The target is ferredoxin.

Target sequence: MEQNFNVTIRLNGKTQTFSCSSDQTIISGAESAGIELPSSCCAGLCTTCAARLSEGKIDQPDAMGIKPELQDEGYVLLCVAYPRSDLSIEAGQEDALYEAQFGQYQK

Starting nanobody, numbered sequentially along the chain rather than by an antibody scheme: QVQLVETGGGLVQPGGSLRLSCTASGFLSGIAYMTWYRQAPGKQRELVAVITVRKGRTNYTDSVRGRFTISRDNTKNMVYLQMNSLKPEDTAVYYCNVWGTNSWGQGTQVTVSS

Predicted structure:
């Protein structure tokens, strides 16, 4: 069943809200609303569109660029994530995701 | 689908150096990271080094930090691992991999022995 959800996104100190269908990716919903977010390949392997979910639920079965345990901690790839509720998201988290996935090798 | 070919392995004495090369081909649009792994006999494959495709940031497992350098050719889909000050515990088959894929090549054997 298709549903529409309100997505609240913070990027660079700006907060914007848009409607996104459960059948479209969050990046696609943002583009339809004229909101520019970091993205690149839209295939789930790049991390340019990385974000952190603070509220809500998503589904991202193709998010191959994020370890499963970090997906459980709220990391999302907006280019392959579908909303399953109203969402609150911190965009622009590529560097934070890199540190979370690989920072353990720095001591 | 991605295909990976590792070369440059060999037999070397402790303290020696080797440079591994990886050629990646196939569908490579939009990848985030290239990695090197190694697998010693009877052990699980372990991450050795990572490089980000866009910015060239690197990271390493502790046992190789300061001795190994991962790098990438700007003009080709090639990734390198410069291995210096090699130790017997570095003996393994080395694999490159595109992060997030389950695509693996044959690997290249590195043996560090007197």
């Amino acid at each position: 069943m298709e549903q529409n959800f309100n997505v609240t996104i913070r990027l660079n100190g700006k907060t914007q809200t848009f409607s996104c269908s459960s059948d479209q990716t969050i990046i696609s919903g943002a583009e339809s609303a004229g909101i520019e977010l970091p993205s690149s390949c839209c295939a789930g392997l790049c991390t340019t569109c990385a974000a952190r979910l603070s509220e809500g639920k998503i589904d991202q079965p193709d998010a191959m660029g994020i370890k499963p345990e970090l997906q459980d901690e709220g990391y999302v790839l907006l280019c392959v994530a579908y909303p399953r509720s109203d969402l609150s998201i911190e965009a622009g988290q590529e560097d934070a995701l890199y540190e979370a996935q690989f920072g353990q090798y720095q001591k | 689908q991605v295909q990976l070919v590792e070369t440059g392995g060999g037999l070397v004495q402790p303290g020696g150096s080797l440079r591994l090369s990886c050629t990646a081909s196939g569908f490579l649009s939009g990848i985030a990271y290239m990695t090197w792994y190694r697998q010693a006999p009877g052990k699980q494959r372990e991450l050795v080094a990572v490089i980000t495709v866009r910015k060239g940031r690197t990271n390493y497992t502790d046992s190789v930090r300061g001795r190994f350098t991962i790098s990438r050719d700007n003009t080709k889909n090639m990734v390198y691992l410069q291995m210096n000050s090699l130790k017997p515990e570095d003996t393994a088959v080395y694999y490159c991999n595109v992060w997030g894929t389950n695509s693996w090549g044959q690997g290249t054997q590195v043996t560090v022995s007197s």

The structures and effects on binding described here are computed, so they are presumably reasonable guesses, but none has been measured.

## Variant 1: Thr58 to Val

Mutating the binder's Thr58 to Val, in CDR2, is predicted to be tolerated, with binding about level with that of the starting design. The starting design has no reliable placement on the target, while in the variant the backbone of Val58 hydrogen-bonds to target Tyr98. Valine resembles threonine in shape but has a methyl in place of the hydroxyl, and a backbone bond requires neither group. The starting design remains the running best.

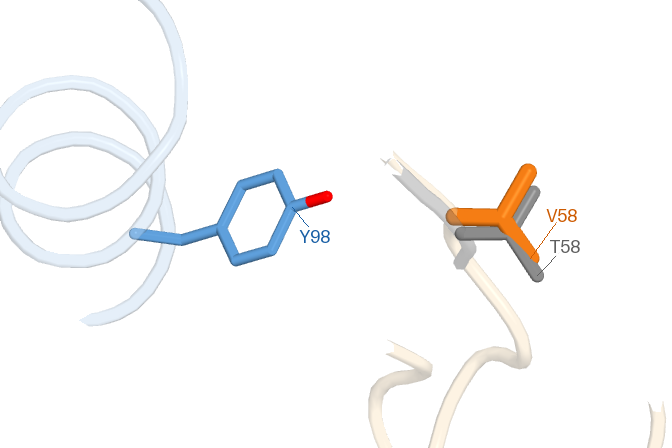
Thr58 to Val is shown near target Tyr98, with the old side chain in gray, the new one in orange and target residues in blue. These views use one predicted model apiece and draw its polar contacts as dashes; the discussion ignores those that don't recur across predictions.

## Variant 2: Ile31 to Met and Gly100 to Phe

Combining Ile31 to Met in the binder's CDR1 with Gly100 to Phe in its CDR3 is predicted to impair binding. The first mutation trades a branched hydrophobic side chain for a flexible one, and the second adds an aromatic ring where there was no side chain. The binder's position is uncertain before and after, and the loss cannot be assigned to either mutation. Neither is kept.

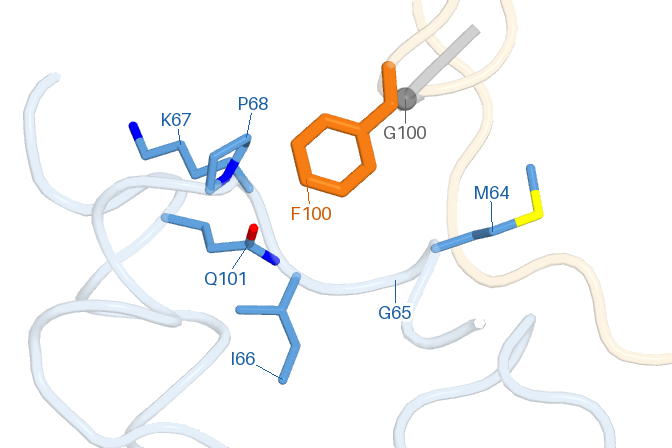
Gly100 to Phe is shown with target Met64, Gly65, Ile66, Lys67, Pro68 and Gln101, with the old binder laid onto the new pose.

## Variant 3: Ile31 to Leu and Gly100 to Ser

With the binder's Ile31 changed to Leu and Gly100 to Ser, computed binding goes down. These are milder substitutions, moving a branch point in CDR1 and adding a small polar group in CDR3. No dependable pose emerges to explain the result, and the pair is set aside.

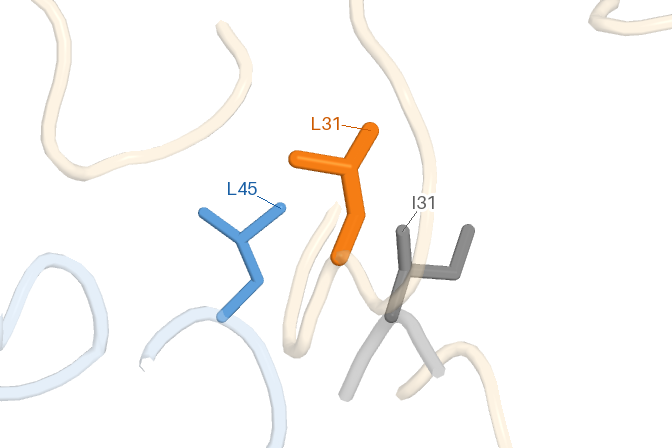
Ile31 to Leu is shown beside target Leu45.

## Variant 4: Tyr33 to Gly

Changing Tyr33 to Gly in the binder's CDR1 is expected to hurt binding. The mutation removes a ring that could bury surface and a hydroxyl that could hydrogen-bond, and it loosens the backbone. Any of these might matter, but the complex is too uncertain to say which. Tyr33 stays.

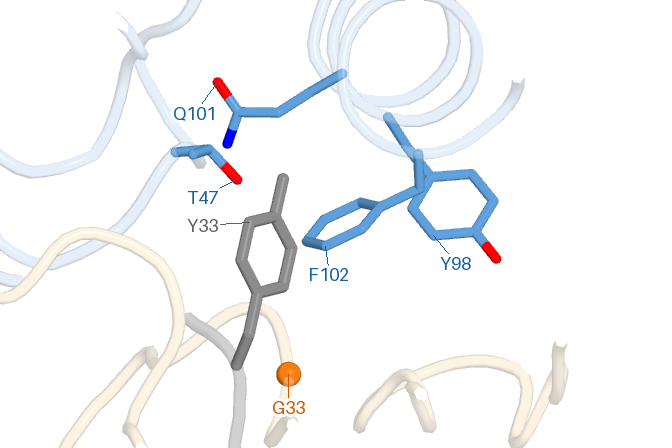
Tyr33 to Gly is shown with target Thr47, Tyr98, Gln101 and Phe102.

## Variant 5: Gly100 to Ala

A binder carrying Gly100 to Ala is predicted to bind worse than the running best. Alanine adds only a methyl group to CDR3, though even that restricts the backbone angles open to a loop. Neither version settles on the target, so no particular contact can be blamed. The mutation is dropped.

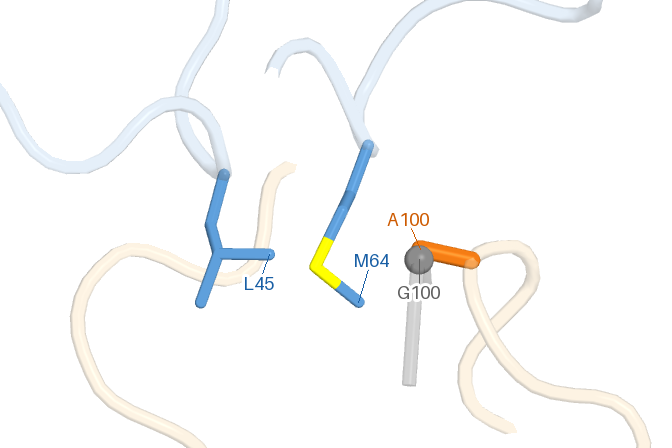
Gly100 to Ala is shown near target Leu45 and Met64.

## Variant 6: Tyr33 to Leu

The binder mutation Tyr33 to Leu is predicted to be damaging, and the pose remains unresolved. Leucine preserves some hydrophobic bulk in CDR1 but has no ring or hydroxyl. Taken with the glycine result, this suggests that tyrosine supplies something a simple aliphatic side chain cannot, and it is retained.

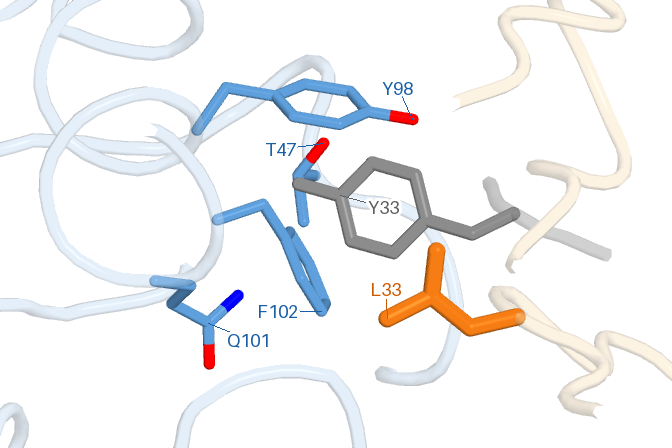
Tyr33 to Leu is shown with target Thr47, Tyr98, Gln101 and Phe102.

## Variant 7: Gly100 to Leu

Computed binding falls when the binder's Gly100 is mutated to Leu. A larger hydrophobic side chain could in principle reach target surface that alanine cannot, but it yields no trustworthy placement here. The running best is unchanged.

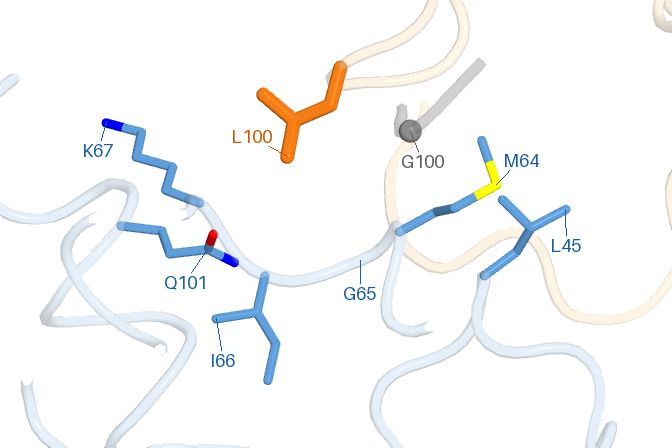
Gly100 to Leu is shown with target Leu45, Met64, Gly65, Ile66, Lys67 and Gln101.

## Variant 8: Gly100 to Ser

On its own, Gly100 to Ser in the binder's CDR3 is predicted to impair binding, again without a well-defined complex. The serine may therefore account for the loss in variant 3, which leaves the effect of Ile31 to Leu unknown. Glycine is kept.

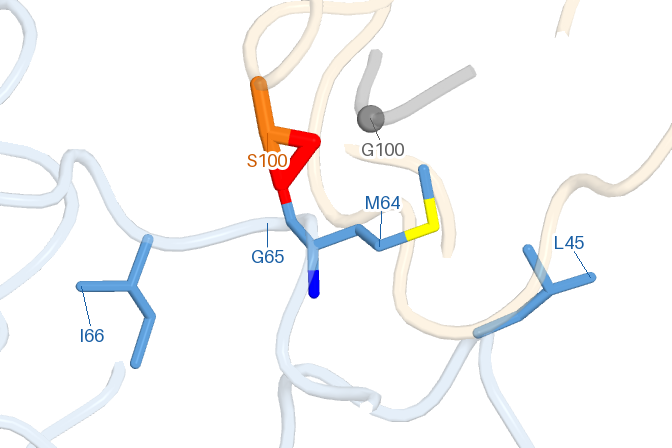
Gly100 to Ser is shown with target Leu45, Met64, Gly65 and Ile66.

## Variant 9: Gly100 to Thr

Mutating the binder's Gly100 to Thr is expected to hurt, and there are no reliable contacts to interpret. Small, large, polar and hydrophobic replacements have all lowered predicted binding. One inference that fits them all is that CDR3 needs the backbone freedom of glycine, or has no room for a side chain here. The starting design is still the running best.

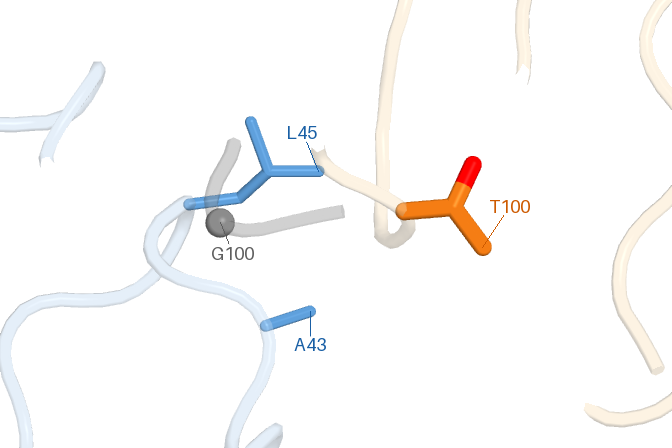
Gly100 to Thr is shown near target Ala43 and Leu45, with the old binder laid onto the new pose.

## Variant 10: Asn59 to Lys

The mutation Asn59 to Lys, in the binder's CDR2, is predicted to improve binding greatly. Where the asparagine had no defined partners, Lys59 lies against target Tyr98, Phe102, Tyr105 and Gln106. It also forms a salt bridge with target Glu99 and hydrogen-bonds to the backbone of target Phe102.

Lysine appears well matched to this helix and the loop after it. Its long hydrocarbon stem can rest on aromatic rings while its positive tip reaches an acidic side chain and a backbone carbonyl. Asparagine is shorter and uncharged, and so is unlikely to do both jobs. This variant becomes the running best.

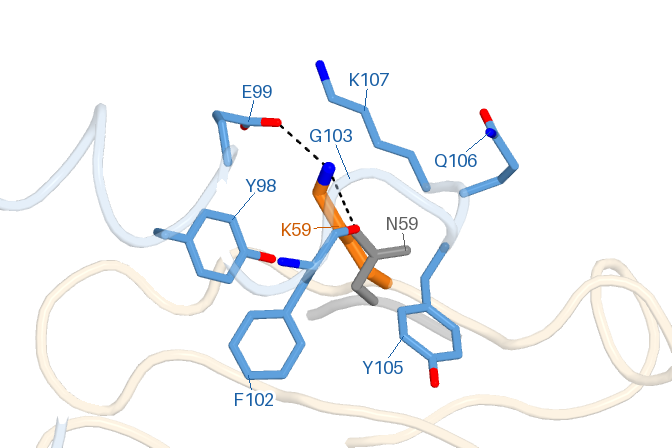
Asn59 to Lys is shown with target Tyr98, Glu99, Phe102, Gly103, Tyr105, Gln106 and Lys107.

## Variant 11: Thr58 to Val

Made alongside Lys59, the binder mutation Thr58 to Val is predicted to be tolerated, leaving binding essentially unchanged. Threonine and valine alike only graze target Tyr98 and Lys107. Position 58 seems to contribute little through its side chain, even though its neighbour is so influential. Thr58 stays in the running best.

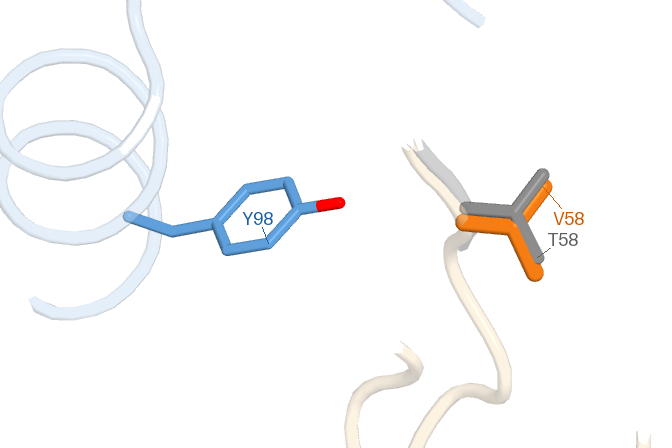
Thr58 to Val is shown beside target Tyr98.

## Variant 12: Ala32 to Leu

Ala32 to Leu, in the binder's CDR1, is predicted to be advantageous. Ala32 sits against target Cys46 and Thr47, whereas Leu32 reaches target Gly65 and Leu77, and the binder shifts on the target. In the new pose, binder Phe27 rests on target Gly44, and the backbone of binder Leu28 hydrogen-bonds to the backbones of target Gly44 and Cys46. In exchange, binder Trp99 loses its hydrogen bond to the backbone of target Gly65, and binder Thr101 no longer lies against target Leu45.

The longer side chain plausibly fills a hydrophobic space beyond alanine's reach and seats CDR1 along the target's main chain. Because the whole pose moves, the benefit may not come from the leucine's own contacts alone. Leu32 joins Lys59 in the running best.

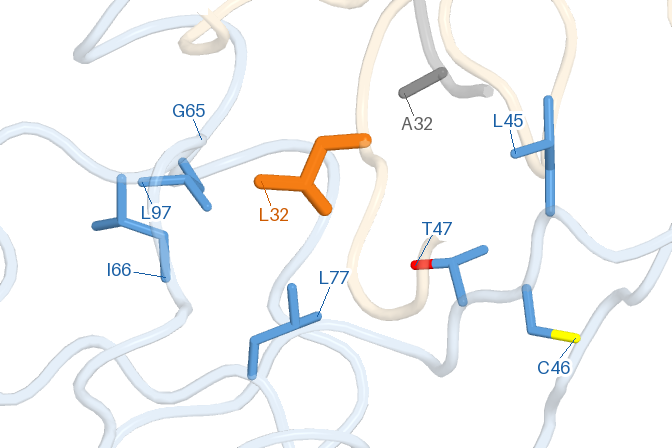
Ala32 to Leu is shown with target Leu45, Cys46, Thr47, Gly65, Ile66, Leu77 and Leu97.

## Variant 13: Thr101 to Met

With Thr101 to Met in its CDR3, the binder is predicted to bind worse. Thr101 only brushes target Met64, while Met101 packs against it. Elsewhere, the binder's framework residue Asn77 gains contact with target Ala43 but loses its hydrogen bond to the backbone of target Cys42. That lost bond may outweigh the added packing, although the contacts do not settle the cause. Thr101 is retained.

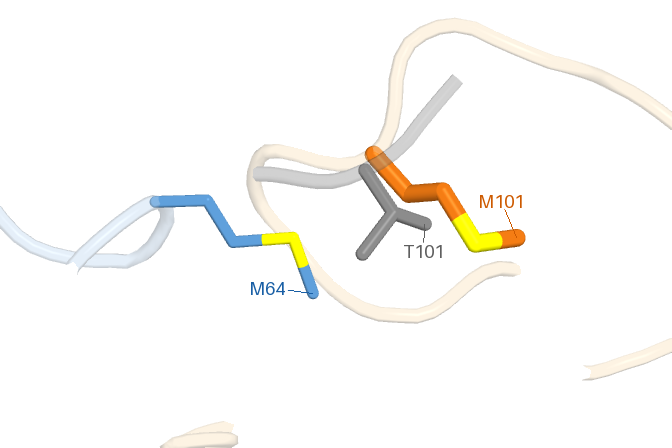
Thr101 to Met is shown beside target Met64.

## Variant 14: Leu28 to Phe and Val50 to Ile

Together, Leu28 to Phe in the binder's CDR1 and Val50 to Ile in its CDR2 are expected to help binding. Phe28 keeps the main-chain hydrogen bonds to target Gly44 and Cys46 and adds packing against target Met64, whose sulfur-containing side chain is a good partner for an aromatic ring. Val50 contacts target Tyr98 and Phe102, while the slightly longer Ile50 contacts Phe102 and Tyr105. Binder Ile31 also comes to rest on target Cys46, and the binder's framework residue Leu47 loses contact with target Phe102.

Both mutations put more hydrophobic bulk against nonpolar target surface, which may explain the gain, but neither is tested alone. Both are carried into the running best.

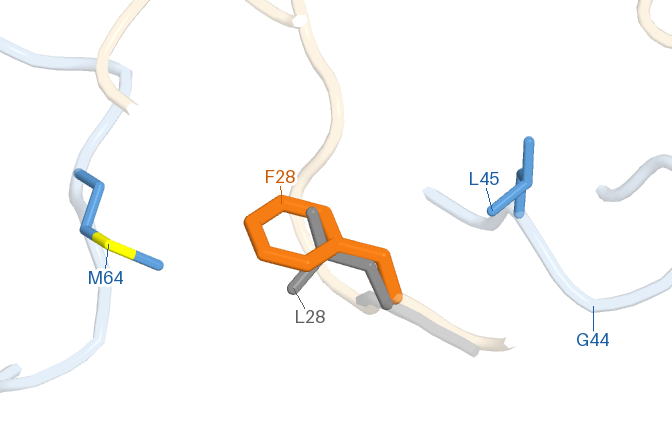
Leu28 to Phe is shown with target Gly44, Leu45 and Met64.

## Variant 15: Gly26 to Tyr

Computed binding goes down sharply with Gly26 to Tyr in the binder's CDR1. Gly26 lies at the fringe of target Ala43, Gly44 and Leu45, and with tyrosine in its place the binder no longer has a dependable pose. The ring may be too large for this close approach, or the loop may need a backbone shape that favors glycine. The mutation is not kept.

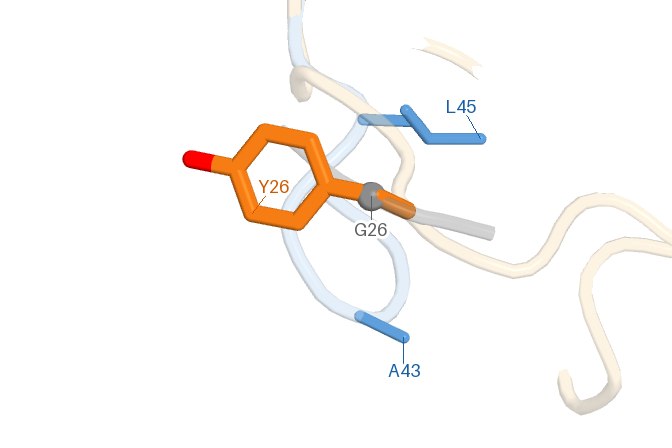
Gly26 to Tyr is shown near target Ala43 and Leu45, with the variant laid onto the earlier design's pose.

## Variant 16: Phe28 to Asp

Mutating the binder's Phe28 to Asp is predicted to be highly damaging. The packing on target Met64 disappears, as do the backbone hydrogen bonds to target Gly44 and Cys46, which Asp28 scarcely touches. The disruption spreads along CDR1: binder Gly30 loses its backbone bond to target Cys46, binder Ile31 loses its bond to target Thr47, and binder Phe27 slides from target Gly44 to Leu45. A new hydrogen bond from binder Asn77 to the backbone of target Ala43 evidently does not compensate.

A short, charged side chain is probably a poor fit for this nonpolar spot, and without an anchor the loop may slip out of alignment. Phe28 stays.

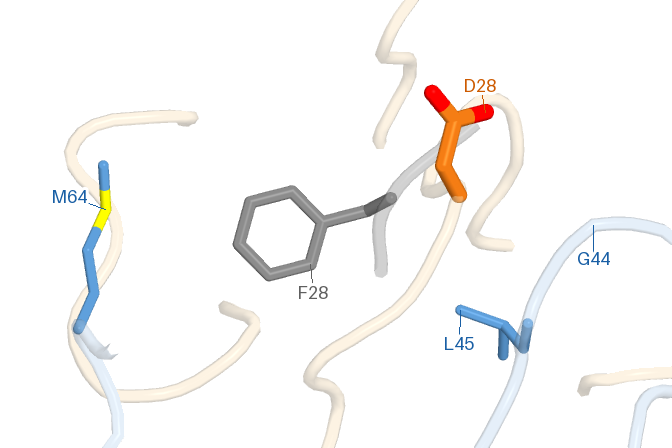
Phe28 to Asp is shown with target Gly44, Leu45 and Met64.

## Variant 17: Phe28 to Ala

The binder mutation Phe28 to Ala is predicted to impair binding severely. Ala28 makes only glancing contact with target Cys46, giving up both the Met64 packing and the main-chain hydrogen bonds, and binder Ile31 no longer rests on target Cys46. Since alanine is uncharged, charge alone is unlikely to explain the aspartate result. Leucine and phenylalanine can both support the backbone pairing, which suggests that a large hydrophobic side chain holds this stretch in place. The running best is unchanged.

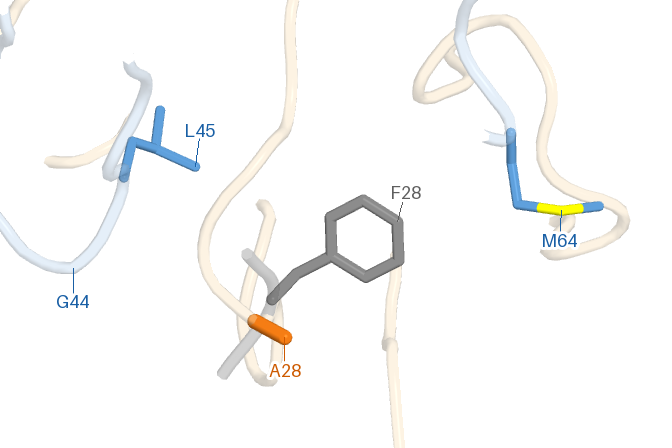
Phe28 to Ala is shown with target Gly44, Leu45 and Met64.

## The overall best design

The best design is variant 14, which carries Leu28 to Phe, Ala32 to Leu, Val50 to Ile and Asn59 to Lys. It is predicted to bind far better than the starting design, and its modelled interface is well defined.

Final sequence: QVQLVETGGGLVQPGGSLRLSCTASGFFSGILYMTWYRQAPGKQRELVAIITVRKGRTKYTDSVRGRFTISRDNTKNMVYLQMNSLKPEDTAVYYCNVWGTNSWGQGTQVTVSS

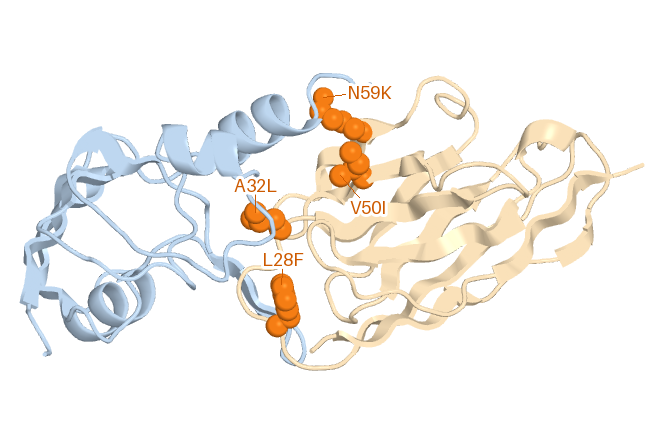
The whole final complex is shown with the target in pale blue, the binder in pale orange and the side chains that differ from the start as orange spheres.

## What the predictions favor against this target

At the target's helix and tail from Glu94 to Lys107, the predictions favor long, positively charged side chains beside hydrophobic ones. Binder Lys59, the single mutation with the largest predicted gain, pairs with target Glu99 while lying on Tyr98, Phe102 and Tyr105. Binder Arg54 pairs with target Glu94, and binder Lys55 and Arg57 with target Asp95, though these are not tested by mutation. The target's aromatic rings are also covered by binder Tyr33, Leu47, Ile50, Thr52 and Trp99, with Tyr33 adding a hydrogen bond to target Gln101.

At target Gly44 to Thr47, the predictions favor main-chain hydrogen bonds from binder residues 28, 30 and 31, apparently supported by hydrophobic anchors. These are a large side chain such as Phe at binder position 28, against target Met64, and Leu at position 32, against target Gly65 and Leu77.

The predictions argue against small or acidic residues at binder position 28, a bulky ring in place of Gly26, and Met at position 101. They also disfavor every replacement tried for Tyr33 and Gly100, although those results come from designs with uncertain poses. Binder position 58 accepts either Thr or Val.